# A minibinder for a Kaustia mangrovi winged helix protein

A phenylalanine stood out from a helix of the target, an aromatic ring with an isoleucine and several charged side chains for neighbours. It marked the binding site on the winged helix-turn-helix domain-containing protein of Kaustia mangrovi. All structures and outcomes described here were computed predictions, untested by experiment.

Target sequence: MTGGTDTAATLLDEVEILRERVRQLEQALYGSASRMEEYQHRLGLTVMQSRLLGALMAREVMGKEALMIALYGDRKQDWPDDKTIDIHAFNLRRKLAVHGVEIRTVRGIGYVLDDAAKDRVRRIVGAEAA

Starting minibinder, 66 residues: SNLDEALAGLPEEDREEFINLMREYFEKNGYSSSEEKIEAVKKLYKQLGEDDPELYKIALELAKEL

Structure prediction before any mutation:
Amino acid sequence: MTGGTDTAATLLDEVEILRERVRQLEQALYGSASRMEEYQHRLGLTVMQSRLLGALMAREVMGKEALMIALYGDRKQDWPDDKTIDIHAFNLRRKLAVHGVEIRTVRGIGYVLDDAAKDRVRRIVGAEAA
Amino acid sequence: SNLDEALAGLPEEDREEFINLMREYFEKNGYSSSEEKIEAVKKLYKQLGEDDPELYKIALELAKEL
């Protein structure tokens, strides 16, 4: 902290630092916009399903609270019912099964794509050939 | 029954799982009347942002039967 005695200037510096941290975390959670478009196109997913897949791709294990944040933001008063994540995962699992991609449930924690499942997704969306 | 007909559109291996998910959803939230459950399903499917009319129809029939 180098802000001297000017509290308003110091707070503005802290806001910018926090905004950059949020931006970096959002990129890690969601991936690139073009990747989201490839999920929709190549895997036949909705926007929300592509966000869920992107979140699962970004981490080894995704807890239900982290997935809720990824889909609906961090204001908990705006969140849908707790079970909405489980129903999202059910729907996404059905669509991904057509492509041989398995979402595994970790009871009491959340959902996971193992490395083999992630590799299969990458091959489908990264295989730009006809 | 109407529920049995609606479930026929869902692969057999998925039926028990989906029924359990919807039962738990209704029970956790304390919905007791069919009217409450039907409105909850409508809200849920808006929040999912999904276009799966087959699952929506099944969820509505479960709201009437559970």
């Amino acid at each position: 902290m180098t802000g001297g005695t000017d509290t308003a200037a110091t707070l503005l510096d802290e806001v910018e630092i926090l905004r950059e941290r949020v931006r970096q975390l959002e990129q890690a959670l969601y991936g690139s916009a073009s990747r989201m478009e490839e999920y929709q196109h190549r895997l036949g997913l909705t926007v929300m399903q592509s966000r869920l897949l992107g979140a699962l791709m970004a981490r080894e294990v995704m807890g239900k609270e982290a997935l809720m944040i990824a889909l609906y933001g961090d204001r908990k008063q705006d969140w849908p019912d707790d079970k909405t994540i489980d129903i999202h995962a059910f729907n996404l699992r059905r669509k991904l099964a057509v492509h041989g991609v398995e979402i595994r449930t970790v009871r009491g924690i959340g959902y996971v794509l193992d490395d083999a499942a992630k590799d299969r997704v990458r091959r489908i969306v990264g295989a730009e050939a006809a | 029954s109407n529920l049995d007909e609606a479930l026929a559109g869902l692969p057999e291996e998925d039926r028990e799982e989906f029924i359990n998910l919807m039962r738990e959803y209704f029970e956790k939230n304390g919905y007791s009347s069919s009217e409450e459950k039907i409105e909850a399903v409508k809200k849920l499917y808006k929040q999912l942002g999904e276009d799966d009319p087959e699952l929506y129809k099944i969820a509505l029939e479960l709201a009437k039967e559970l």

In the starting model, binder Asp14, Glu17, Phe18 and Leu21 of helix 2 and Leu55 of helix 4 surrounded target Phe90. Binder helix 3 laid Leu44 and Leu48 against target Thr84 and Ile87, and salt bridges bordered this patch. Each trial made replacements in the baseline, meaning the best binder up to that point.

## The Asp81 end of the target site

Swapped into the baseline, p.Tyr25Trp impaired predicted binding. Binder Tyr25, in helix 2, had rested against target Asp81 and Lys83, whereas tryptophan kept only Lys83. Binder Leu44 also left target Thr84, and binder Gln47 left target Tyr72 and Pro80. The larger ring may have shifted this end of the interface, at a cost that new contacts from binder Asp51 to target Thr46 and Lys95 did not repay.

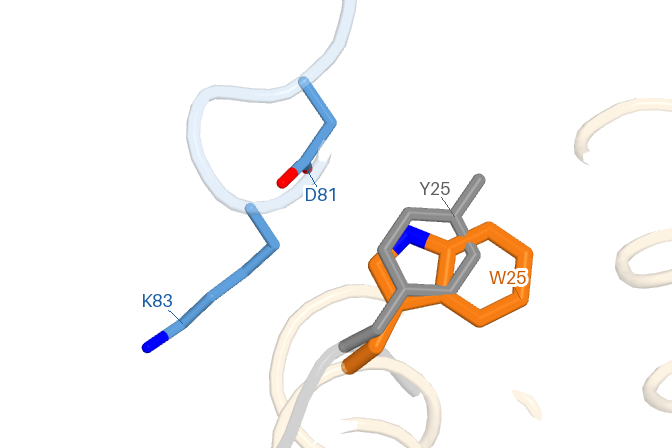
The p.Tyr25Trp replacement beside target Asp81 and Lys83, with the old side chain gray, the new one orange and target residues blue. Only one of the repeated predictions is pictured each time, with dashes for its possible hydrogen bonds; only those that persist from model to model count as bonds in the text.

With p.Leu44Gln, modelled binding deteriorated versus the baseline. The helix 3 leucine had covered target Thr84 and Ile87, while glutamine instead hydrogen-bonded to the backbone of target Asp81. Binder Leu21 and Tyr45 picked up contacts on that patch, but binder Gln47 lost target Tyr72 and Pro80, and binder Leu48 lost target His88. A polar bond seemed a poor exchange for the original nonpolar fit.

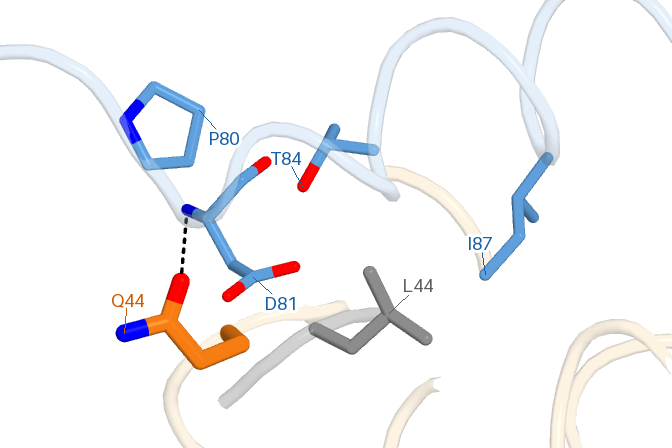
The p.Leu44Gln replacement with target Pro80, Asp81, Thr84 and Ile87.

## The binder's loops and neighbouring helices

In the presence of p.Asp52Thr, predicted binding appeared enhanced. Binder Asp52, in the loop after helix 3, had formed a salt bridge with target Arg94, and threonine only grazed target Asn91. Binder Glu50 settled against target His88, while hydrogen bonds from binder Asn29 to target Asp81 and from binder Gln47 to target Tyr72 disappeared. The contacts did not clearly explain the gain, though removing a charge from an acidic loop may have let it sit more comfortably. Thr52 was carried forward into the new baseline.

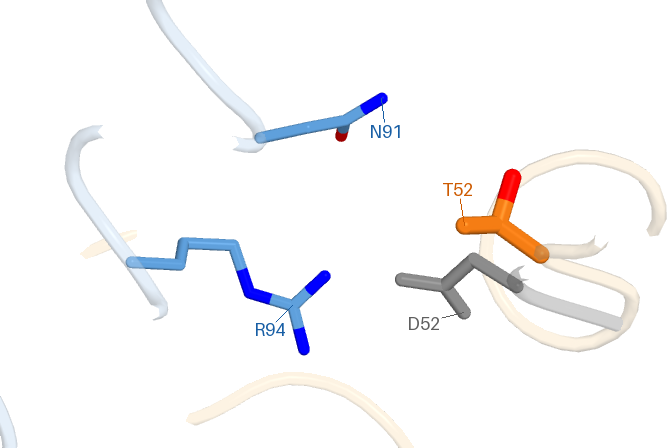
The p.Asp52Thr replacement with target Asn91 and Arg94.

Compared with that baseline, p.Leu21Phe + p.Gln47Tyr produced much looser predicted binding. Binder Leu21 had lain against target Asp86 and Phe90, and binder Gln47 against target Pro80. The variant could not be placed reliably, so its contacts were unknown. Crowding by either new ring was plausible, but their effects could not be separated.

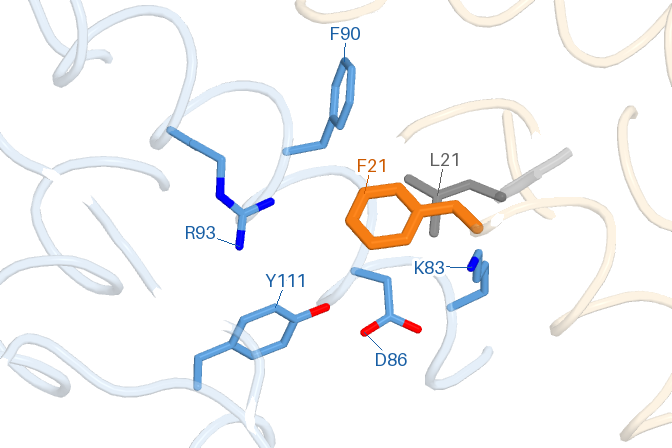
The p.Leu21Phe replacement with target Lys83, Asp86, Phe90, Arg93 and Tyr111.

Where p.Leu10Ser + p.Thr52Ser was made, computed affinity slipped. In the baseline, binder Leu10 reached target Phe90 from the loop before helix 2, but serine there made no lasting contact. Binder Ser52 gained a hydrogen bond to target Asn91, and binder Glu50 no longer leaned on target His88. Lost nonpolar cover on the target's ring was one possible cause, although neither replacement was tested alone.

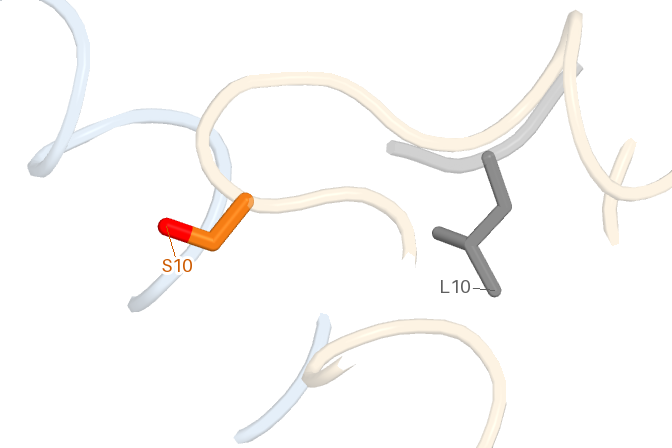
The p.Leu10Ser replacement, with the old binder laid onto the new pose and no target residue near enough to draw.

Introduced into the baseline, p.Phe18Tyr + p.Leu48Phe weakened modelled binding. Both positions kept their target partners, Phe90 for binder residue 18 and Thr84, Ile87 and His88 for binder residue 48. Packing was lost between binder Gln47 and target Pro80 and between binder Glu50 and target His88, while binder Asp51 reached target Thr46 and Lys95. Added bulk may have nudged helix 3 and the following loop out of position.

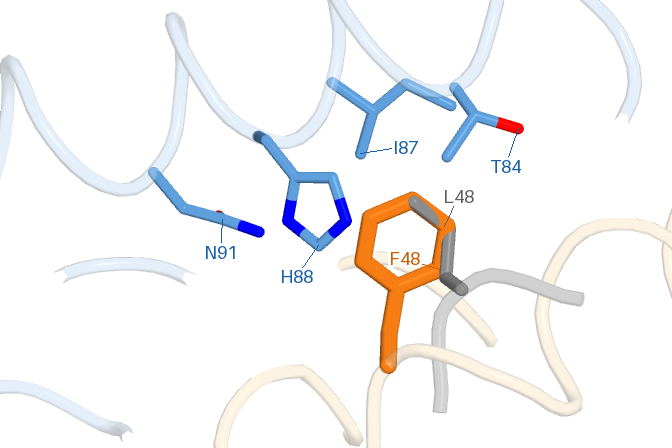
The p.Leu48Phe replacement with target Thr84, Ile87, His88 and Asn91.

With p.Pro11Trp + p.Leu55Trp, predicted binding deteriorated sharply versus the baseline. The binder's loop residue Pro11 had just brushed target Arg94, and its Leu55 had met target Phe90. No trustworthy complex emerged for the variant. The tryptophans may have been too large for this corner, or the loop may have needed proline's rigidity.

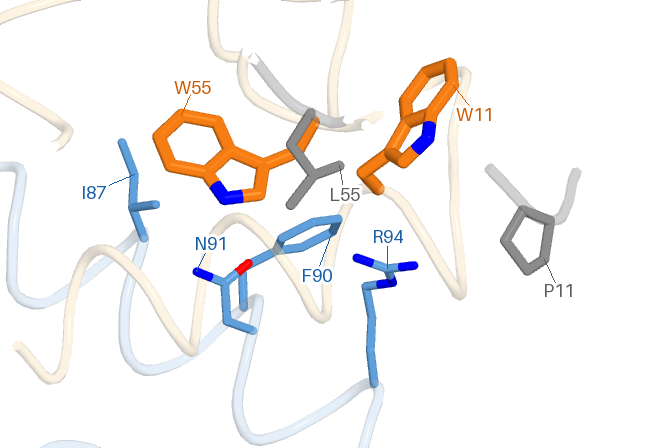
The p.Pro11Trp + p.Leu55Trp variant laid onto the earlier design's pose, with target Ile87, Phe90, Asn91 and Arg94.

## Along the target helix from Lys83 to Arg94

In the presence of p.Tyr25Arg + p.Leu48Glu, computed binding appeared greatly diminished. Binder Tyr25 had contacted target Asp81 and Lys83, and binder Leu48 had covered target Thr84, Ile87 and His88. The variant's position was uncertain. In the old arrangement, arginine would have approached a positive lysine and glutamate a largely nonpolar patch, and either could have been costly.

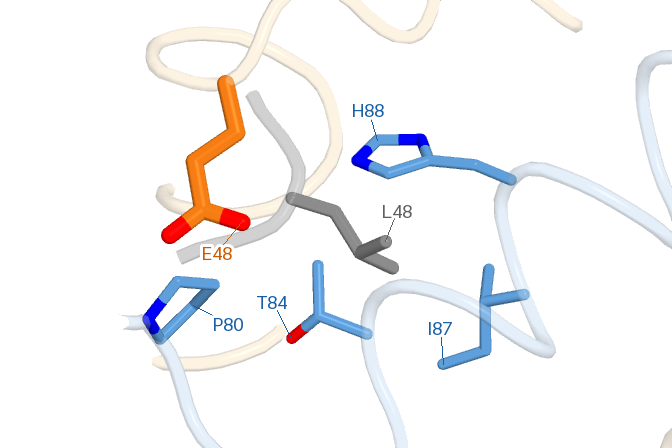
The p.Leu48Glu replacement with target Pro80, Thr84, Ile87 and His88.

Relative to the baseline, p.Glu17Asp + p.Tyr25Val gave far looser predicted binding. Both replacements shortened helix 2 side chains. Binder Asp17 lacked glutamate's salt bridge to target Arg93 and scarcely reached target Phe90, while binder Val25 kept target Lys83 but lost Asp81. Binder Asp14 also stopped packing against target Arg94, as did binder Leu21 against target Phe90. Reach probably mattered at one or both positions.

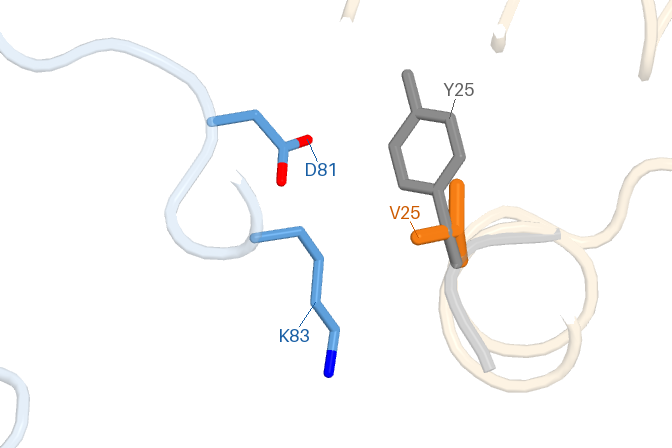
The p.Tyr25Val replacement with target Asp81 and Lys83.

Where p.Leu10Tyr was made, modelled affinity fell steeply. Tyrosine kept leucine's contact with target Phe90 and added target Arg94, against which binder Asp14 no longer rested. The ring may have intruded between that charged pair, although so modest a change in contacts did not account for the size of the loss.

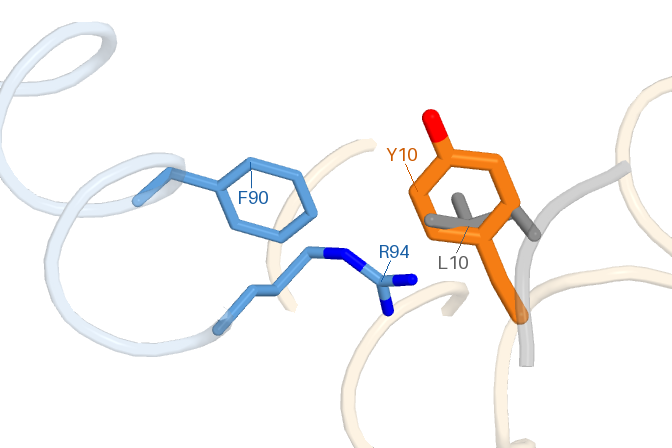
The p.Leu10Tyr replacement with target Phe90 and Arg94.

Swapped into the baseline, p.Leu48Arg severely impaired predicted binding. Leucine had fitted against target Thr84, Ile87 and His88, but with arginine no dependable binding arrangement was found. Burying a charge strips away its water, and this patch probably offered too little room or compensation for a long, charged side chain.

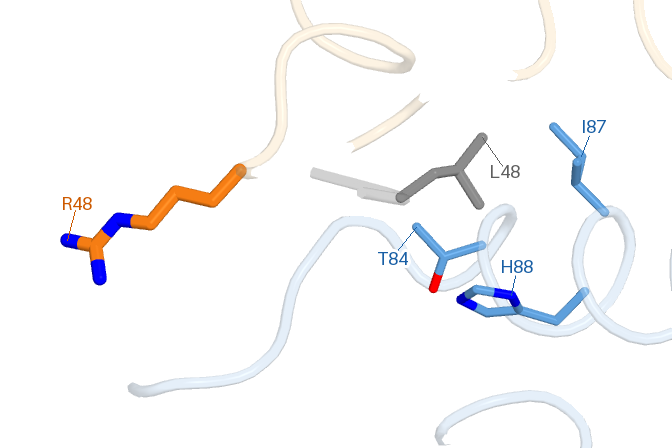
The p.Leu48Arg variant laid onto the earlier design's pose, with target Thr84, Ile87 and His88.

With p.Phe18Tyr + p.Glu50Arg, computed binding worsened greatly versus the baseline. Binder Phe18 had touched target Phe90, and binder Glu50 had both rested on and hydrogen-bonded to target His88. The new complex was too uncertain to interpret. Reversing the loop residue's charge could have disrupted its pairing, but the added hydroxyl at binder position 18 had also appeared in an earlier loss and could have contributed.

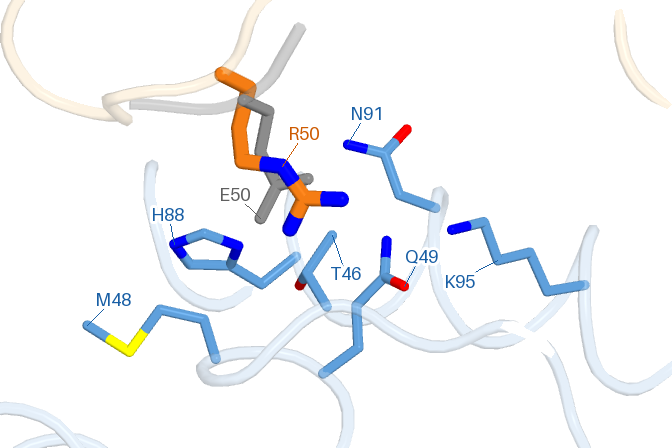
The p.Glu50Arg replacement, with the variant laid onto the earlier design's pose near target Thr46, Gln49, His88, Asn91 and Lys95.

In the presence of p.Leu10Asp + p.Leu21Tyr, predicted binding appeared much reduced. Both binder leucines had bordered target Phe90, with Leu21 also meeting target Asp86. The variant had no reliable placement. A charge beside the target's ring and a bulky aromatic in leucine's space were both reasonable suspects.

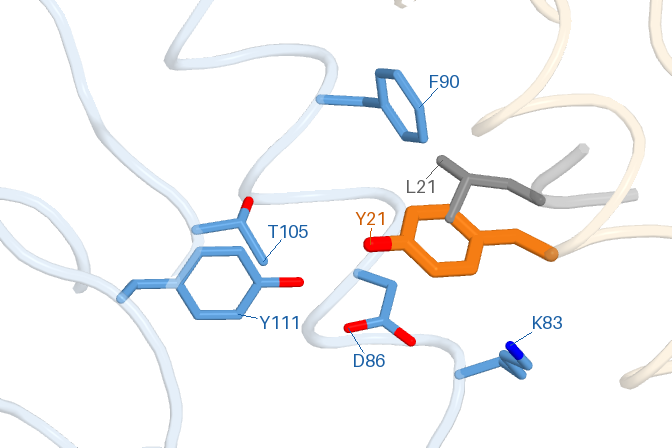
The p.Leu21Tyr replacement with target Lys83, Asp86, Phe90, Thr105 and Tyr111.

## The centre around target Ile87 and Phe90

Compared with the baseline, p.Leu48Val + p.Ile58Leu produced tighter predicted binding. Binder Val48 kept target Thr84 and Ile87 but gave up His88, and binder Glu50 gained a contact with target Gln49 and a hydrogen bond to target Asn91. Binder residue 58, in helix 4, had no persistent target contact before or after. The smaller valine may have made room for the loop, or Leu58 may have adjusted the binder's own packing. Both replacements joined Thr52 in the new baseline.

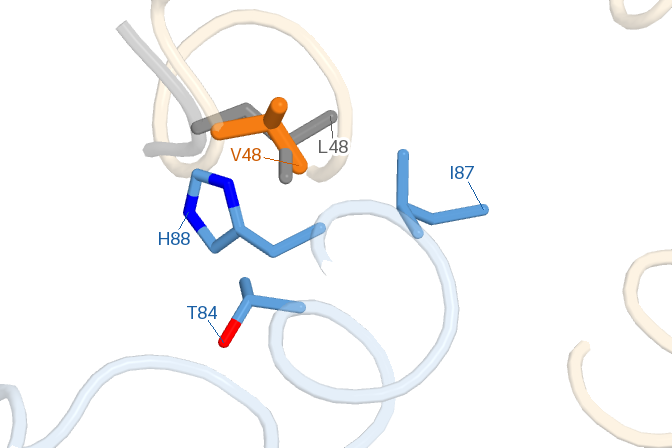
The p.Leu48Val replacement with target Thr84, Ile87 and His88.

Where p.Leu21Gln + p.Val48Leu was made, computed affinity dropped far below this baseline. Binder Leu21 had contacted target Asp86 and Phe90 and made a backbone hydrogen bond with target Lys83, whereas glutamine merely skimmed them. The restored binder Leu48 regained target His88, and binder Glu50 lost its new links to target Gln49 and Asn91, consistent with valine having made room. The salt bridge from binder Glu24 to target Lys83 also broke. Both replacements may have contributed.

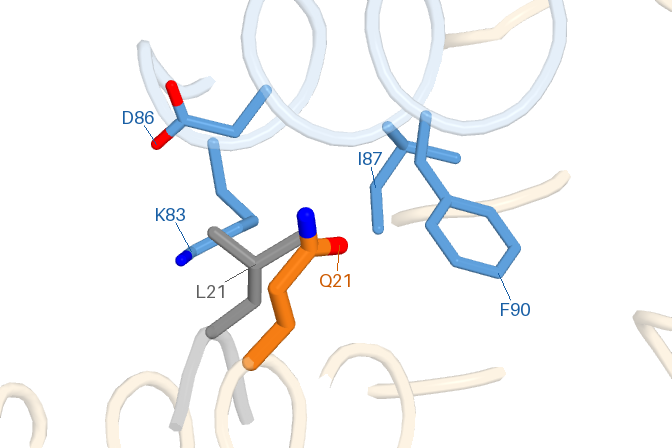
The p.Leu21Gln replacement with target Lys83, Asp86, Ile87 and Phe90.

Introduced into the baseline, p.Leu21Arg + p.Thr52Ser strongly impaired modelled binding. Binder Arg21 still lay against target Asp86 and Phe90 and added a salt bridge to Asp86, but it brought positive charge close to target Lys64 and Lys83. Binder Ser52 again hydrogen-bonded to target Asn91. Binder Glu17 gained target Thr105 and binder Phe18 gained target Ile87, yet binder Leu10 left target Phe90, and binder Asp14 and Glu24 lost their bridges to target Arg94 and Lys83. Repulsion may have displaced helix 2, outweighing the new bonds.

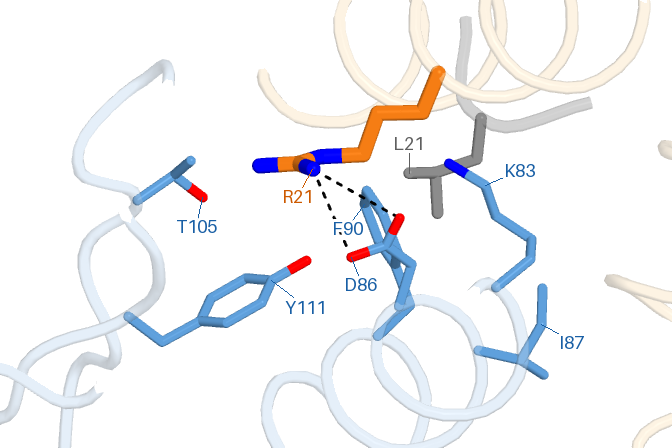
The p.Leu21Arg replacement with target Lys83, Asp86, Ile87, Phe90 and Thr105.

With p.Phe18His, predicted binding deteriorated heavily versus the baseline. Histidine lay against target Phe90 as phenylalanine had, so the contacts did not explain the result. Its smaller, more polar ring was presumably less suited to burial there.

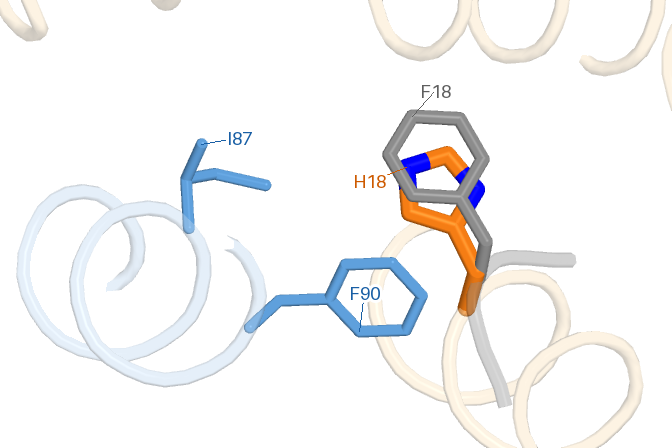
The p.Phe18His replacement with target Ile87 and Phe90.

In the presence of p.Glu17Asp + p.Phe18Val, computed binding appeared severely diminished. Both original binder residues had flanked target Phe90, and Glu17 had also paired with target Arg93. The variant could not be positioned with confidence. Shortening either side chain could have loosened helix 2's hold around the ring.

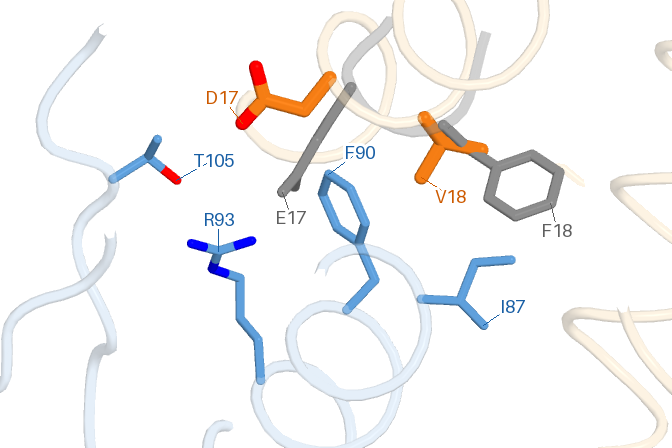
The p.Glu17Asp + p.Phe18Val replacements with target Ile87, Phe90, Arg93 and Thr105.

## The whole interface

The best design carried p.Leu48Val + p.Asp52Thr + p.Ile58Leu. Its predicted binding was far better than that of the starting binder, and its interface was modelled with confidence.

Final sequence: SNLDEALAGLPEEDREEFINLMREYFEKNGYSSSEEKIEAVKKLYKQVGEDTPELYKLALELAKEL

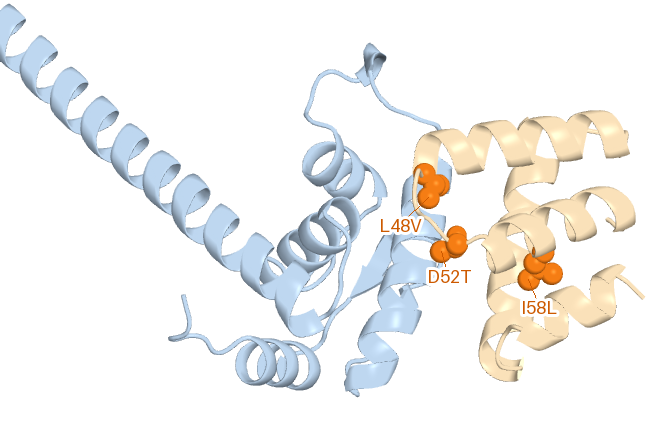
The final complex, with the target pale blue, the binder pale orange and the changed binder side chains Val48, Thr52 and Leu58 as orange spheres.

The predictions favored a close nonpolar collar around target Phe90, formed by binder Leu10, Phe18, Leu21 and Leu55. Phenylalanine was preferred at position 18 and leucine at the others, although positions 21 and 55 were only changed alongside other residues. Over target Thr84 and Ile87, the favored binder residues were Leu44, Tyr45 and a compact nonpolar side chain at 48, where valine did best in combination with Leu58.

At the rim, the predictions favored complementary charges with enough reach: binder Asp14 for target Arg94, Glu17 for target Arg93, Glu24 for target Lys83, and Lys28 for target Asp81 and Asp82. Binder Tyr25 and Gln47 covered the Asp81 end of the target site. In the loop after helix 3, the preferred arrangement had binder Glu50 hydrogen-bonding to target Thr46, Gln49, His88 and Asn91, with a neutral threonine at binder position 52.

The predictions went against designs that enlarged the central side chains, made them polar or charged, or shortened those of helix 2. An added hydrogen bond or salt bridge did not rescue any design whose nonpolar fit had been disturbed.